User: The target is an AcrR family transcriptional regulator from Thiohalophilus sp.

Target sequence: MNNKPNDNNRWRRRKESRPGEIIEAALELFVANGFNATRLEEVAKLAGVSKGTVYLYFDSKEDLFRAVVQQTIIPEIEKAEQRAAEFRGSQRELLTLLIQNWWNVVGKTRLAGIPKLMISEATNFPEVAEYYLDKVVNRVRKLIKNSILIGIEQGEFKSSDPIITTRLLVAPMLFAVIWEKSLAPFDSENYDLESYIQLHLSVFFDGISLNNV

Starting binder: QDADDAFEEIADNYFDQIDRNGSRLTLPNSGEVVEIDPDAYSDDDPGLLQIAEILFSDAYPGFDVDDPDQRDMALFIVRALLRRMRRVRREAQ

This is the structural model for those sequences.
């Protein structure tokens, strides 16, 4: 097990840093060009490596996409799950926190390109779509649904179908992301996305709050 | 010049061959042809070391399977080569 310090450290650093460099290049190209249009050769070129080097770490474009999600979005979901578990306050406050955090981490960042590409391309890439539903969408839905159920049980919210209510809460956020990543550059009309989010939350909670008159 | 760069170049050559010819590899210096069944090996299979010695003893002068750094690099590459062979085989069917 005796390694020269420079040789051993250099190989370990390349092995540890190479996946991250490839993942970063992949994220950039997936967001810019979509999943279907991105080729592994282009990812390799942007990362400064050969296509063969990409295969050292990733078996396919699908595998690379899963790695992109695992290193960018999944940690933020884990943080959100922990915040929800530790939260003390009303369920309106928790849901507002979850929506605002999602906006700050995903919605107003380059990561918004991921939900956009999933919606536009999922039919052609079912394995990727199933991964994204299982690891991202269903986890986020569970967080929101549990908060809605607690709010109903505690008398904070009107009785409702928590599955439908969850979808109503998140749909405008998702549509804003899709719009901004598709038609907004061609649209002459502008609006304040922060105001849109705040108005949505106000309308949503006014509609579901118990004894809210 | 250094071992890391040489191993990556060797890996690139073998990956390029897999894309053209599947699991049939031509050793770059001897010209010997080796057929590997990628489905015969798991990632922890001790037989991977024998594959590594075959592929890297020809391709890298002075390859030393008893050097832990060279062994680990070669095994890492062999595992990736076998995964690529399996994928190419599946896509050809």
């Amino acid at each position: 097990m005796n390694n020269k310090p420079n040789d051993n450290n250099r190989w370990r650093r390349r092995k540890e840093s190479r996946p991250g460099e490839i993942i970063e290049a992949a994220l950039e190209l997936f967001v810019a060009n979509g999943f279907n249009a991105t080729r592994l050769e282009e990812v390799a070129k942007l990362a400064g490596v050969s296509k063969g080097t990409v295969y050292l770490y990733f078996d396919s474009k699908e595998d690379l996409f899963r790695a992109v999600v695992q290193q960018t979005i999944i940690p933020e979901i884990e943080k959100a799950e922990q915040r929800a578990a530790e939260f003390r306050g009303s369920q309106r406050e928790l849901l507002t926190l979850l929506i605002q955090n999602w906006w700050n981490v995903v919605g107003k960042t380059r990561l918004a390109g991921i939900p956009k590409l999933m919606i536009s391309e999922a039919t052609n890439f079912p394995e990727v779509a199933e991964y994204y539903l299982d690891k991202v969408v269903n986890r986020v839905r569970k967080l929101i649904k549990n908060s809605i159920l607690i709010g109903i049980e505690q008398g904070e919210f009107k009785s409702s179908d928590p599955i439908i209510t969850t979808r109503l809460l998140v749909a405008p956020m998702l549509f804003a992301v899709i719009w901004e990543k598709s038609l907004a550059p061609f649209d002459s009309e502008n609006y304040d996305l922060e105001s849109y989010i705040q108005l949505h939350l106000s309308v949503f909670f006014d509609g579901i709050s118990l004894n809210n008159v | 010049q250094d071992a890391d760069d040489a191993f990556e170049e060797i890996a690139d050559n073998y990956f390029d061959q897999i894309d053209r010819n599947g699991s049939r590899l031509t050793l770059p210096n001897s010209g010997e042809v080796v057929e590997i069944d990628p489905d015969a090996y798991s990632d922890d299979d001790p037989g991977l070391l024998q594959i590594a010695e075959i592929l890297f003893s020809d391709a890298y002068p002075g390859f030393d399977v008893d050097d832990p750094d060279q062994r680990d690099m070669a095994l890492f590459i062999v595992r990736a080569l076998l995964r690529r062979m399996r994928r190419v085989r599946r896509e050809a069917q």

Every structure and effect here is predicted, and none rests on measured binding.

True or false: with S42D and V65P, the binder is predicted to bind less well than the starting design.

Advisor: False; it is predicted to bind about as well. Both positions lie in binder loops and make no lasting contact with the target before or after the swaps, which probably explains the indifference. The starting design remains the incumbent.

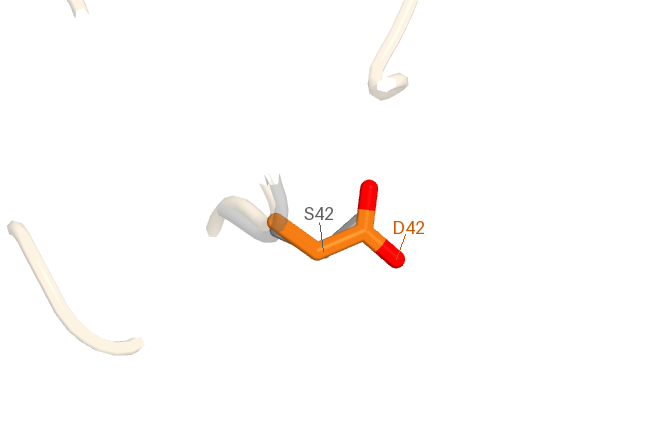
The binder's S42D has no target residue near enough to draw; in close-ups, old side chains are gray, new ones orange and target residues blue. These views use one predicted model apiece and draw its polar contacts as dashes; the discussion ignores those that don't recur across predictions.

User: Which direction does predicted affinity move with M73R and F76I?

Advisor: Sharply downward. In the incumbent's helix 3, M73 rests against the target's W11, while F76 nestles among W11, K15, L56 and Y57. The variant cannot be placed reliably on the target. Adding a positive charge near this basic region and removing an aromatic ring could both hurt, but their effects are not separated.

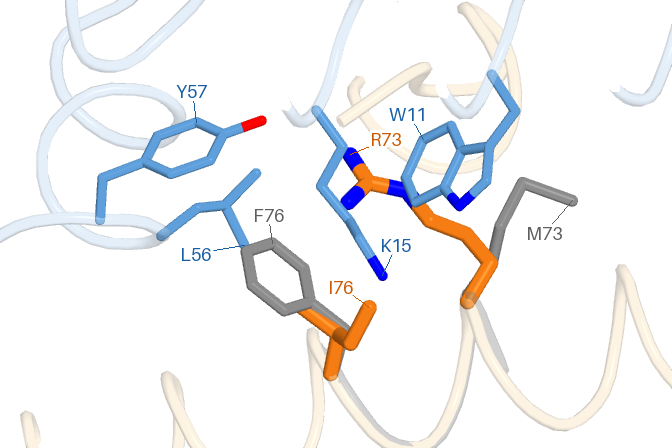
F76I and M73R, laid onto the incumbent's pose, with the target's W11, K15, L56 and Y57.

User: Is D4A likely to be harmful to binding?

Advisor: No, likely beneficial. D4, in helix 1, touches the target's W11 and hydrogen-bonds to its backbone. Alanine gives up the bond but keeps the touch, and the binder's E8 gains close contact with the target's R14. A small nonpolar group plausibly suits the tryptophan better than a carboxylate, and alanine also favors a helix. This variant becomes the incumbent.

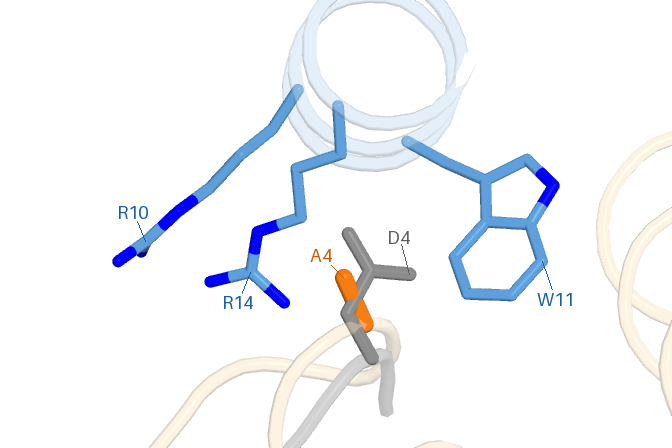
D4A with the target's R10, W11 and R14.

User: Do E8T and M73F strengthen the predicted binding?

Advisor: No, it gets weaker. E8, in helix 1, forms salt bridges with the target's R14 and R18, whereas threonine only grazes T53. F73 reaches the target's K15 as well as W11. Around W11, the binder's A3, F7 and D69 move in while F76 and I77 lose touch. The missing bridges are a plausible cause, though this reshuffling may contribute.

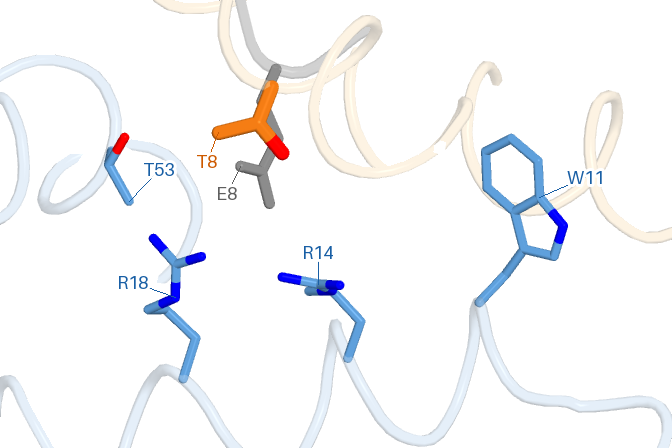
E8T with the target's W11, R14, R18 and T53.

User: True or false: with E8K and D12S, the binder is expected to bind less well than the incumbent.

Advisor: True, far less well, and no dependable bound structure emerges. Lysine would put a positive charge where E8 pairs with the target's R14 and R18. One turn along helix 1, D12 hydrogen-bonds to the target's S50, which serine might not reach. Charge repulsion is a reasonable suspect, but either swap could matter.

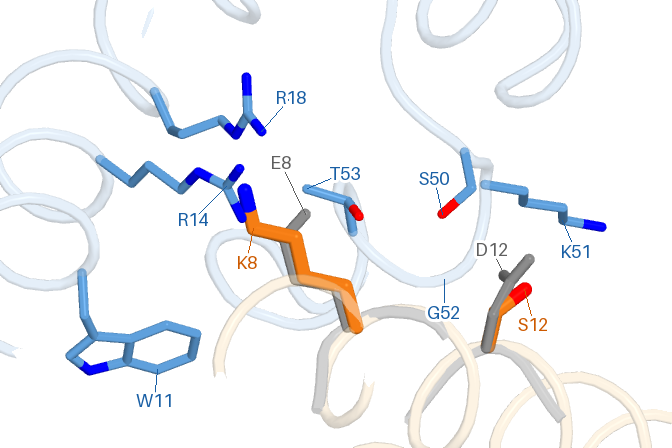
E8K and D12S, laid onto the incumbent's pose, with target residues including R14, R18 and S50.

User: Which way does computed affinity move with R87H?

Advisor: Nowhere; it stays about the same. R87, in helix 3, forms a salt bridge with the target's E62. The shorter, mostly neutral histidine lies against the target's S60 instead. Either the bridge adds little or the new contact makes up for it. The incumbent keeps R87.

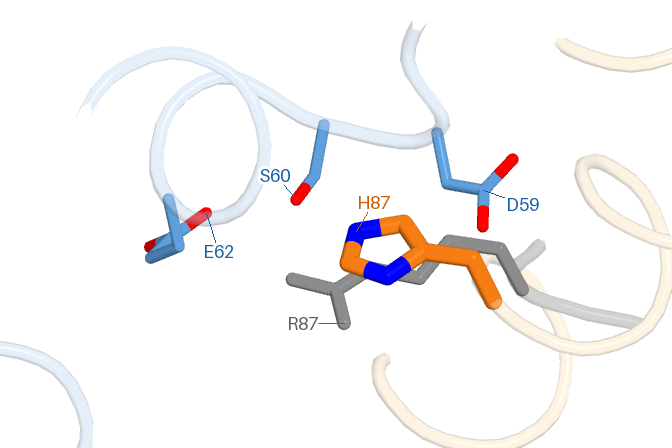
R87H with the target's D59, S60 and E62.

User: Is M73V likely to hurt binding?

Advisor: Yes, likely harmful. Valine still touches the target's W11, as methionine does, but the binder's I77 loses its contact with that ring. In these surroundings, the short, branched side chain seems to leave the tryptophan less well enclosed. M73 stays.

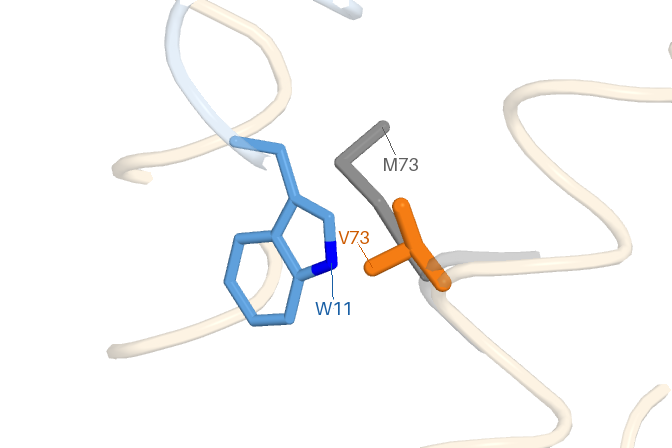
M73V with the target's W11.

User: Do E8K and D19E strengthen binding in the predictions?

Advisor: No, binding gets much weaker, and the binder's placement becomes uncertain. E8K again reverses the charge facing the target's R14 and R18. D19E lengthens a helix 1 acid that forms a salt bridge with the target's K51. Suspicion falls on the lysine, since both variants carrying it fare badly, although this pair alone cannot clear D19E.

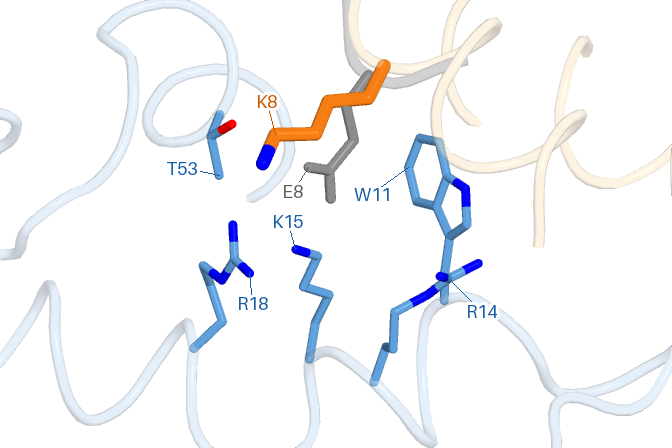
E8K with target residues including R14, K15 and R18.

User: True or false: with D19E alone, predicted binding falls below the incumbent's.

Advisor: False; it is about level. The glutamate loses the bridge to the target's K51 and just brushes Y55, so that bridge appears dispensable. This also points to E8K as the main cause of the previous variant's drop. The incumbent keeps D19.

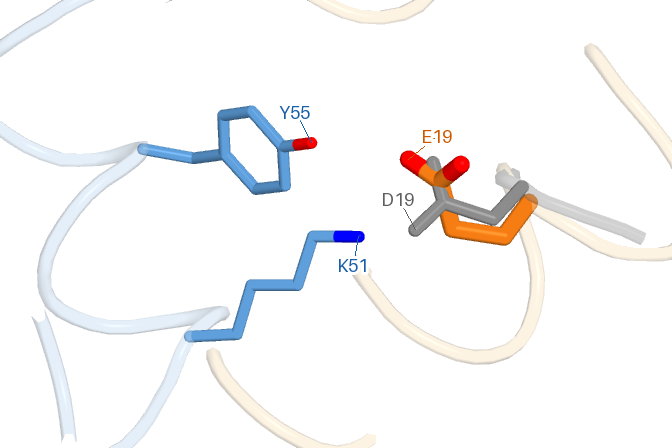
D19E with the target's K51 and Y55.

User: Where does predicted affinity go with A4W and F15W?

Advisor: Steeply downward. Where A4 touches only the target's W11, W4 also reaches R14, K15 and L56 and hydrogen-bonds to Y57. W15, further along helix 1, keeps the phenylalanine's contacts with the target's G52, Y55 and L56.

Other contacts form too, including a bridge from the binder's D5 to the target's R18. However, the binder's E8 loses its bridge to R14, and F76 comes away from W11. The added bulk may displace more valuable interactions, though neither tryptophan can be singled out.

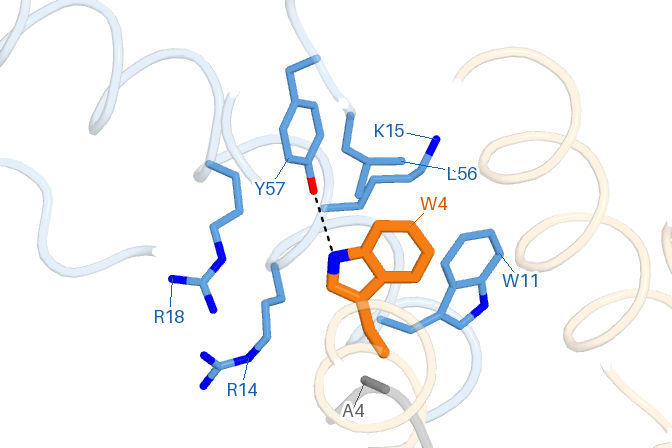
A4W with the target's W11, R14, K15, R18, L56 and Y57.

User: Are M73F and A80L likely to be harmful?

Advisor: Yes, likely very harmful, and the modelled complex is too uncertain to give new contacts. Both swaps enlarge helix 3 side chains that already meet the target, M73 at W11 and A80 at L56. Crowding is plausible, especially if only a small residue fits against L56. Yet M73F also appears in an earlier weaker variant, so leucine cannot take all the blame.

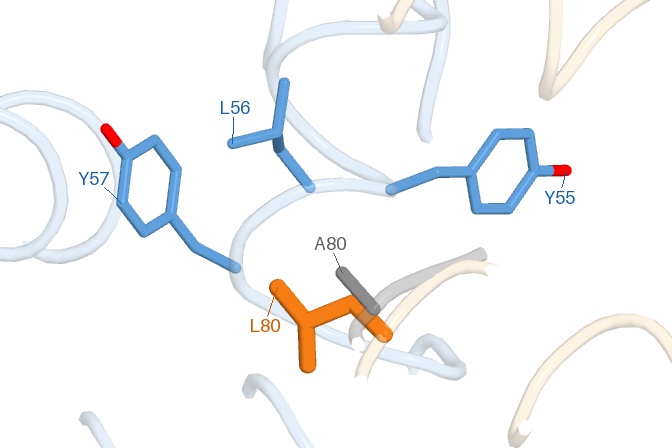
A80L with the target's Y55, L56 and Y57.

User: Do A4G and E8D make the predicted binding stronger?

Advisor: No, it stays about the same. Glycine only skims the target's W11 and R14, while D8, though shorter than glutamate, keeps the bridges to R14 and R18. The binder's D69 and D72 gain bridges to the target's R12, and I77 loses W11. Gains and losses may offset each other, but the result suggests that charge matters more than length at position 8. The incumbent is unchanged.

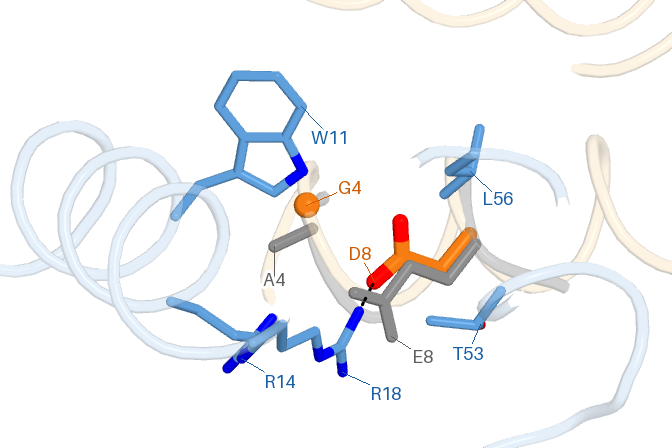
E8D and A4G with target residues including W11, R14 and R18.

User: True or false: with Q1M and M73H, the binder is predicted to bind less well than the incumbent.

Advisor: False; it is predicted to bind better. Position 1, at the binder's tip, has no persistent target contact either way. H73 keeps touching the target's W11, and although I77 loses that contact, other helix 3 residues engage: D69 hydrogen-bonds to W11, and D72 lies against it while bridging to the target's R12. Location makes histidine the likelier contributor, but the swaps are not tested apart. Both enter the new incumbent.

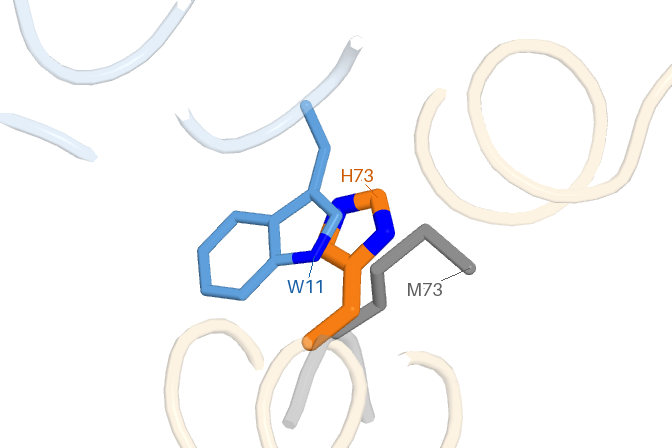
M73H with the target's W11.

User: Which direction does expected affinity take with D69Q and D72V?

Advisor: Far downward, with no trustworthy placement of the binder. In the incumbent, both aspartates form salt bridges with the target's R12 and contact W11, and D69 also touches N8. Neither glutamine nor valine can supply a negative charge. This part of helix 3 probably needs acidity opposite R12, though which aspartate matters more is unresolved.

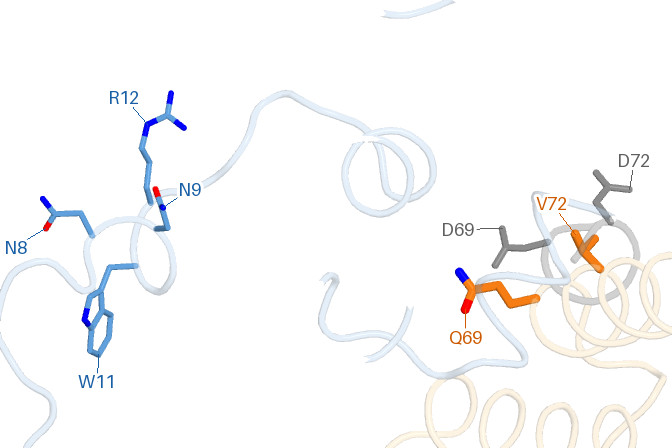
D69Q and D72V with the target's N8, N9, W11 and R12.

User: Is E8Q likely to harm binding?

Advisor: Yes, likely by a large margin. Glutamine is nearly glutamate's shape but has no charge. It leaves the target's R14 and R18 to hydrogen-bond with T53. The binder's A3 and F7 move onto the target's W11, while F76 loses it and D72 loses both W11 and R12. As a lone swap, this is the clearest sign that the negative charge at position 8 helps hold the wider interface in place.

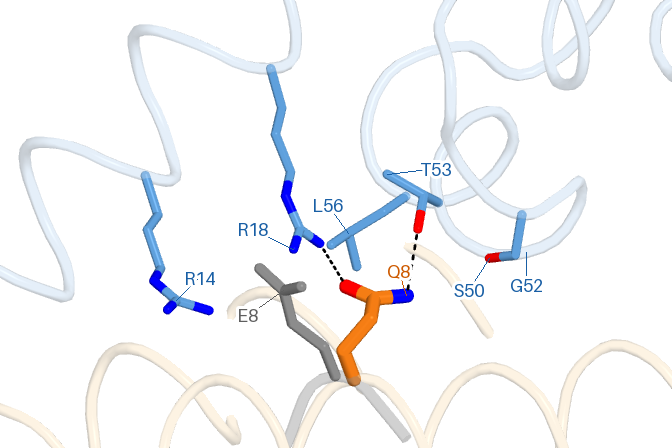
E8Q with target residues including R14, R18 and T53.

User: Does H73V strengthen the computed binding?

Advisor: No, binding gets weaker. Valine still meets the target's W11, but the binder's D69 loses its hydrogen bond to W11, and D72 loses both W11 and its bridge to R12. Histidine seems to help by keeping those aspartates positioned. The incumbent retains H73.

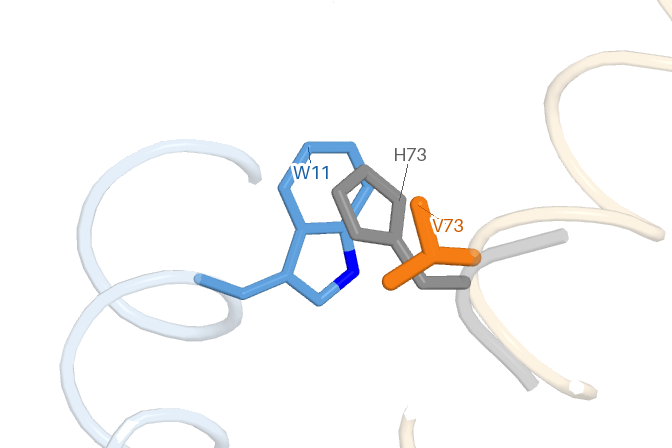
H73V with the target's W11.

User: True or false: with D72E and H73V together, predicted binding is weaker than the incumbent's.

Advisor: False; it is stronger. E72 keeps the aspartate's contact with the target's W11 and its bridge to R12, and adds a hydrogen bond to N8. V73 touches W11. The binder's D69 trades its bond to W11 for a backbone hydrogen bond with N8, and E8 gains a bond to W11 and contact with L56. The binder's R83 lets go of the target's D59.

Since H73V alone is predicted to weaken binding, D72E makes the difference here. Its longer reach plausibly preserves contacts that aspartate loses next to valine. Whether it would also help next to histidine is untested. Both swaps are kept.

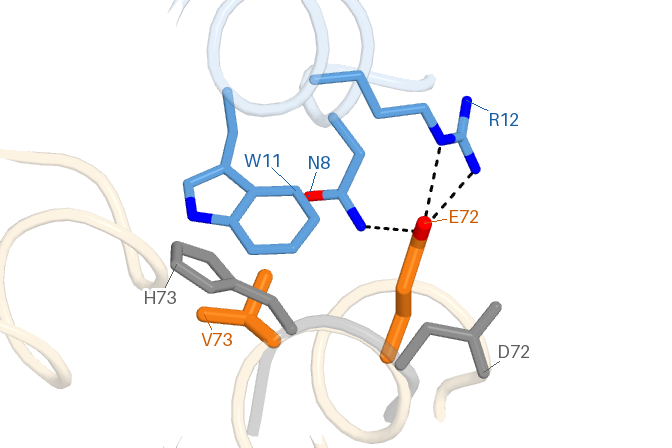
D72E and H73V with the target's N8, W11 and R12.

User: Which design comes out best overall?

Advisor: This last variant, which differs from the start by Q1M, D4A, D72E and M73V. It is predicted to bind far better than the starting design, with a confidently modelled interface.

Final binder: MDAADAFEEIADNYFDQIDRNGSRLTLPNSGEVVEIDPDAYSDDDPGLLQIAEILFSDAYPGFDVDDPDQREVALFIVRALLRRMRRVRREAQ

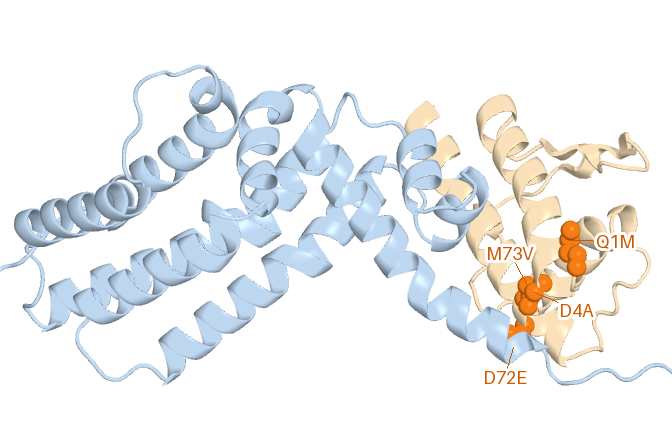
The whole final complex, with the target pale blue, the binder pale orange and side chains that differ from the start as orange spheres.

User: What does this target want from a binder?

Advisor: The predictions favor acids facing its arginines and well-fitted nonpolar groups around its W11 and L56. On binder helix 1, the clearest preference is for an acid at position 8, opposite the target's R14 and R18. On helix 3, they favor acids at 69 and 72, near the target's N8 and R12, with glutamate at 72 when 73 is valine.

The binder's A4 and V73 flank the target's W11, F76 spans W11, K15, L56 and Y57, and F15, I77 and A80 gather around L56. Small alanine suits position 4, while the choice at 73 depends on its neighbor. Keeping F15, F76 and A80 looks prudent, although each is changed only alongside another swap. The binder's D5, D12, R83 and R84 add polar contacts whose individual worth is untested, whereas positions 19, 42, 65 and 87 tolerate the swaps tried.

The predictions argue against neutralizing or reversing the acids at 8, 69 and 72, and against bulk that crowds the target's W11 or L56, even when it adds contacts.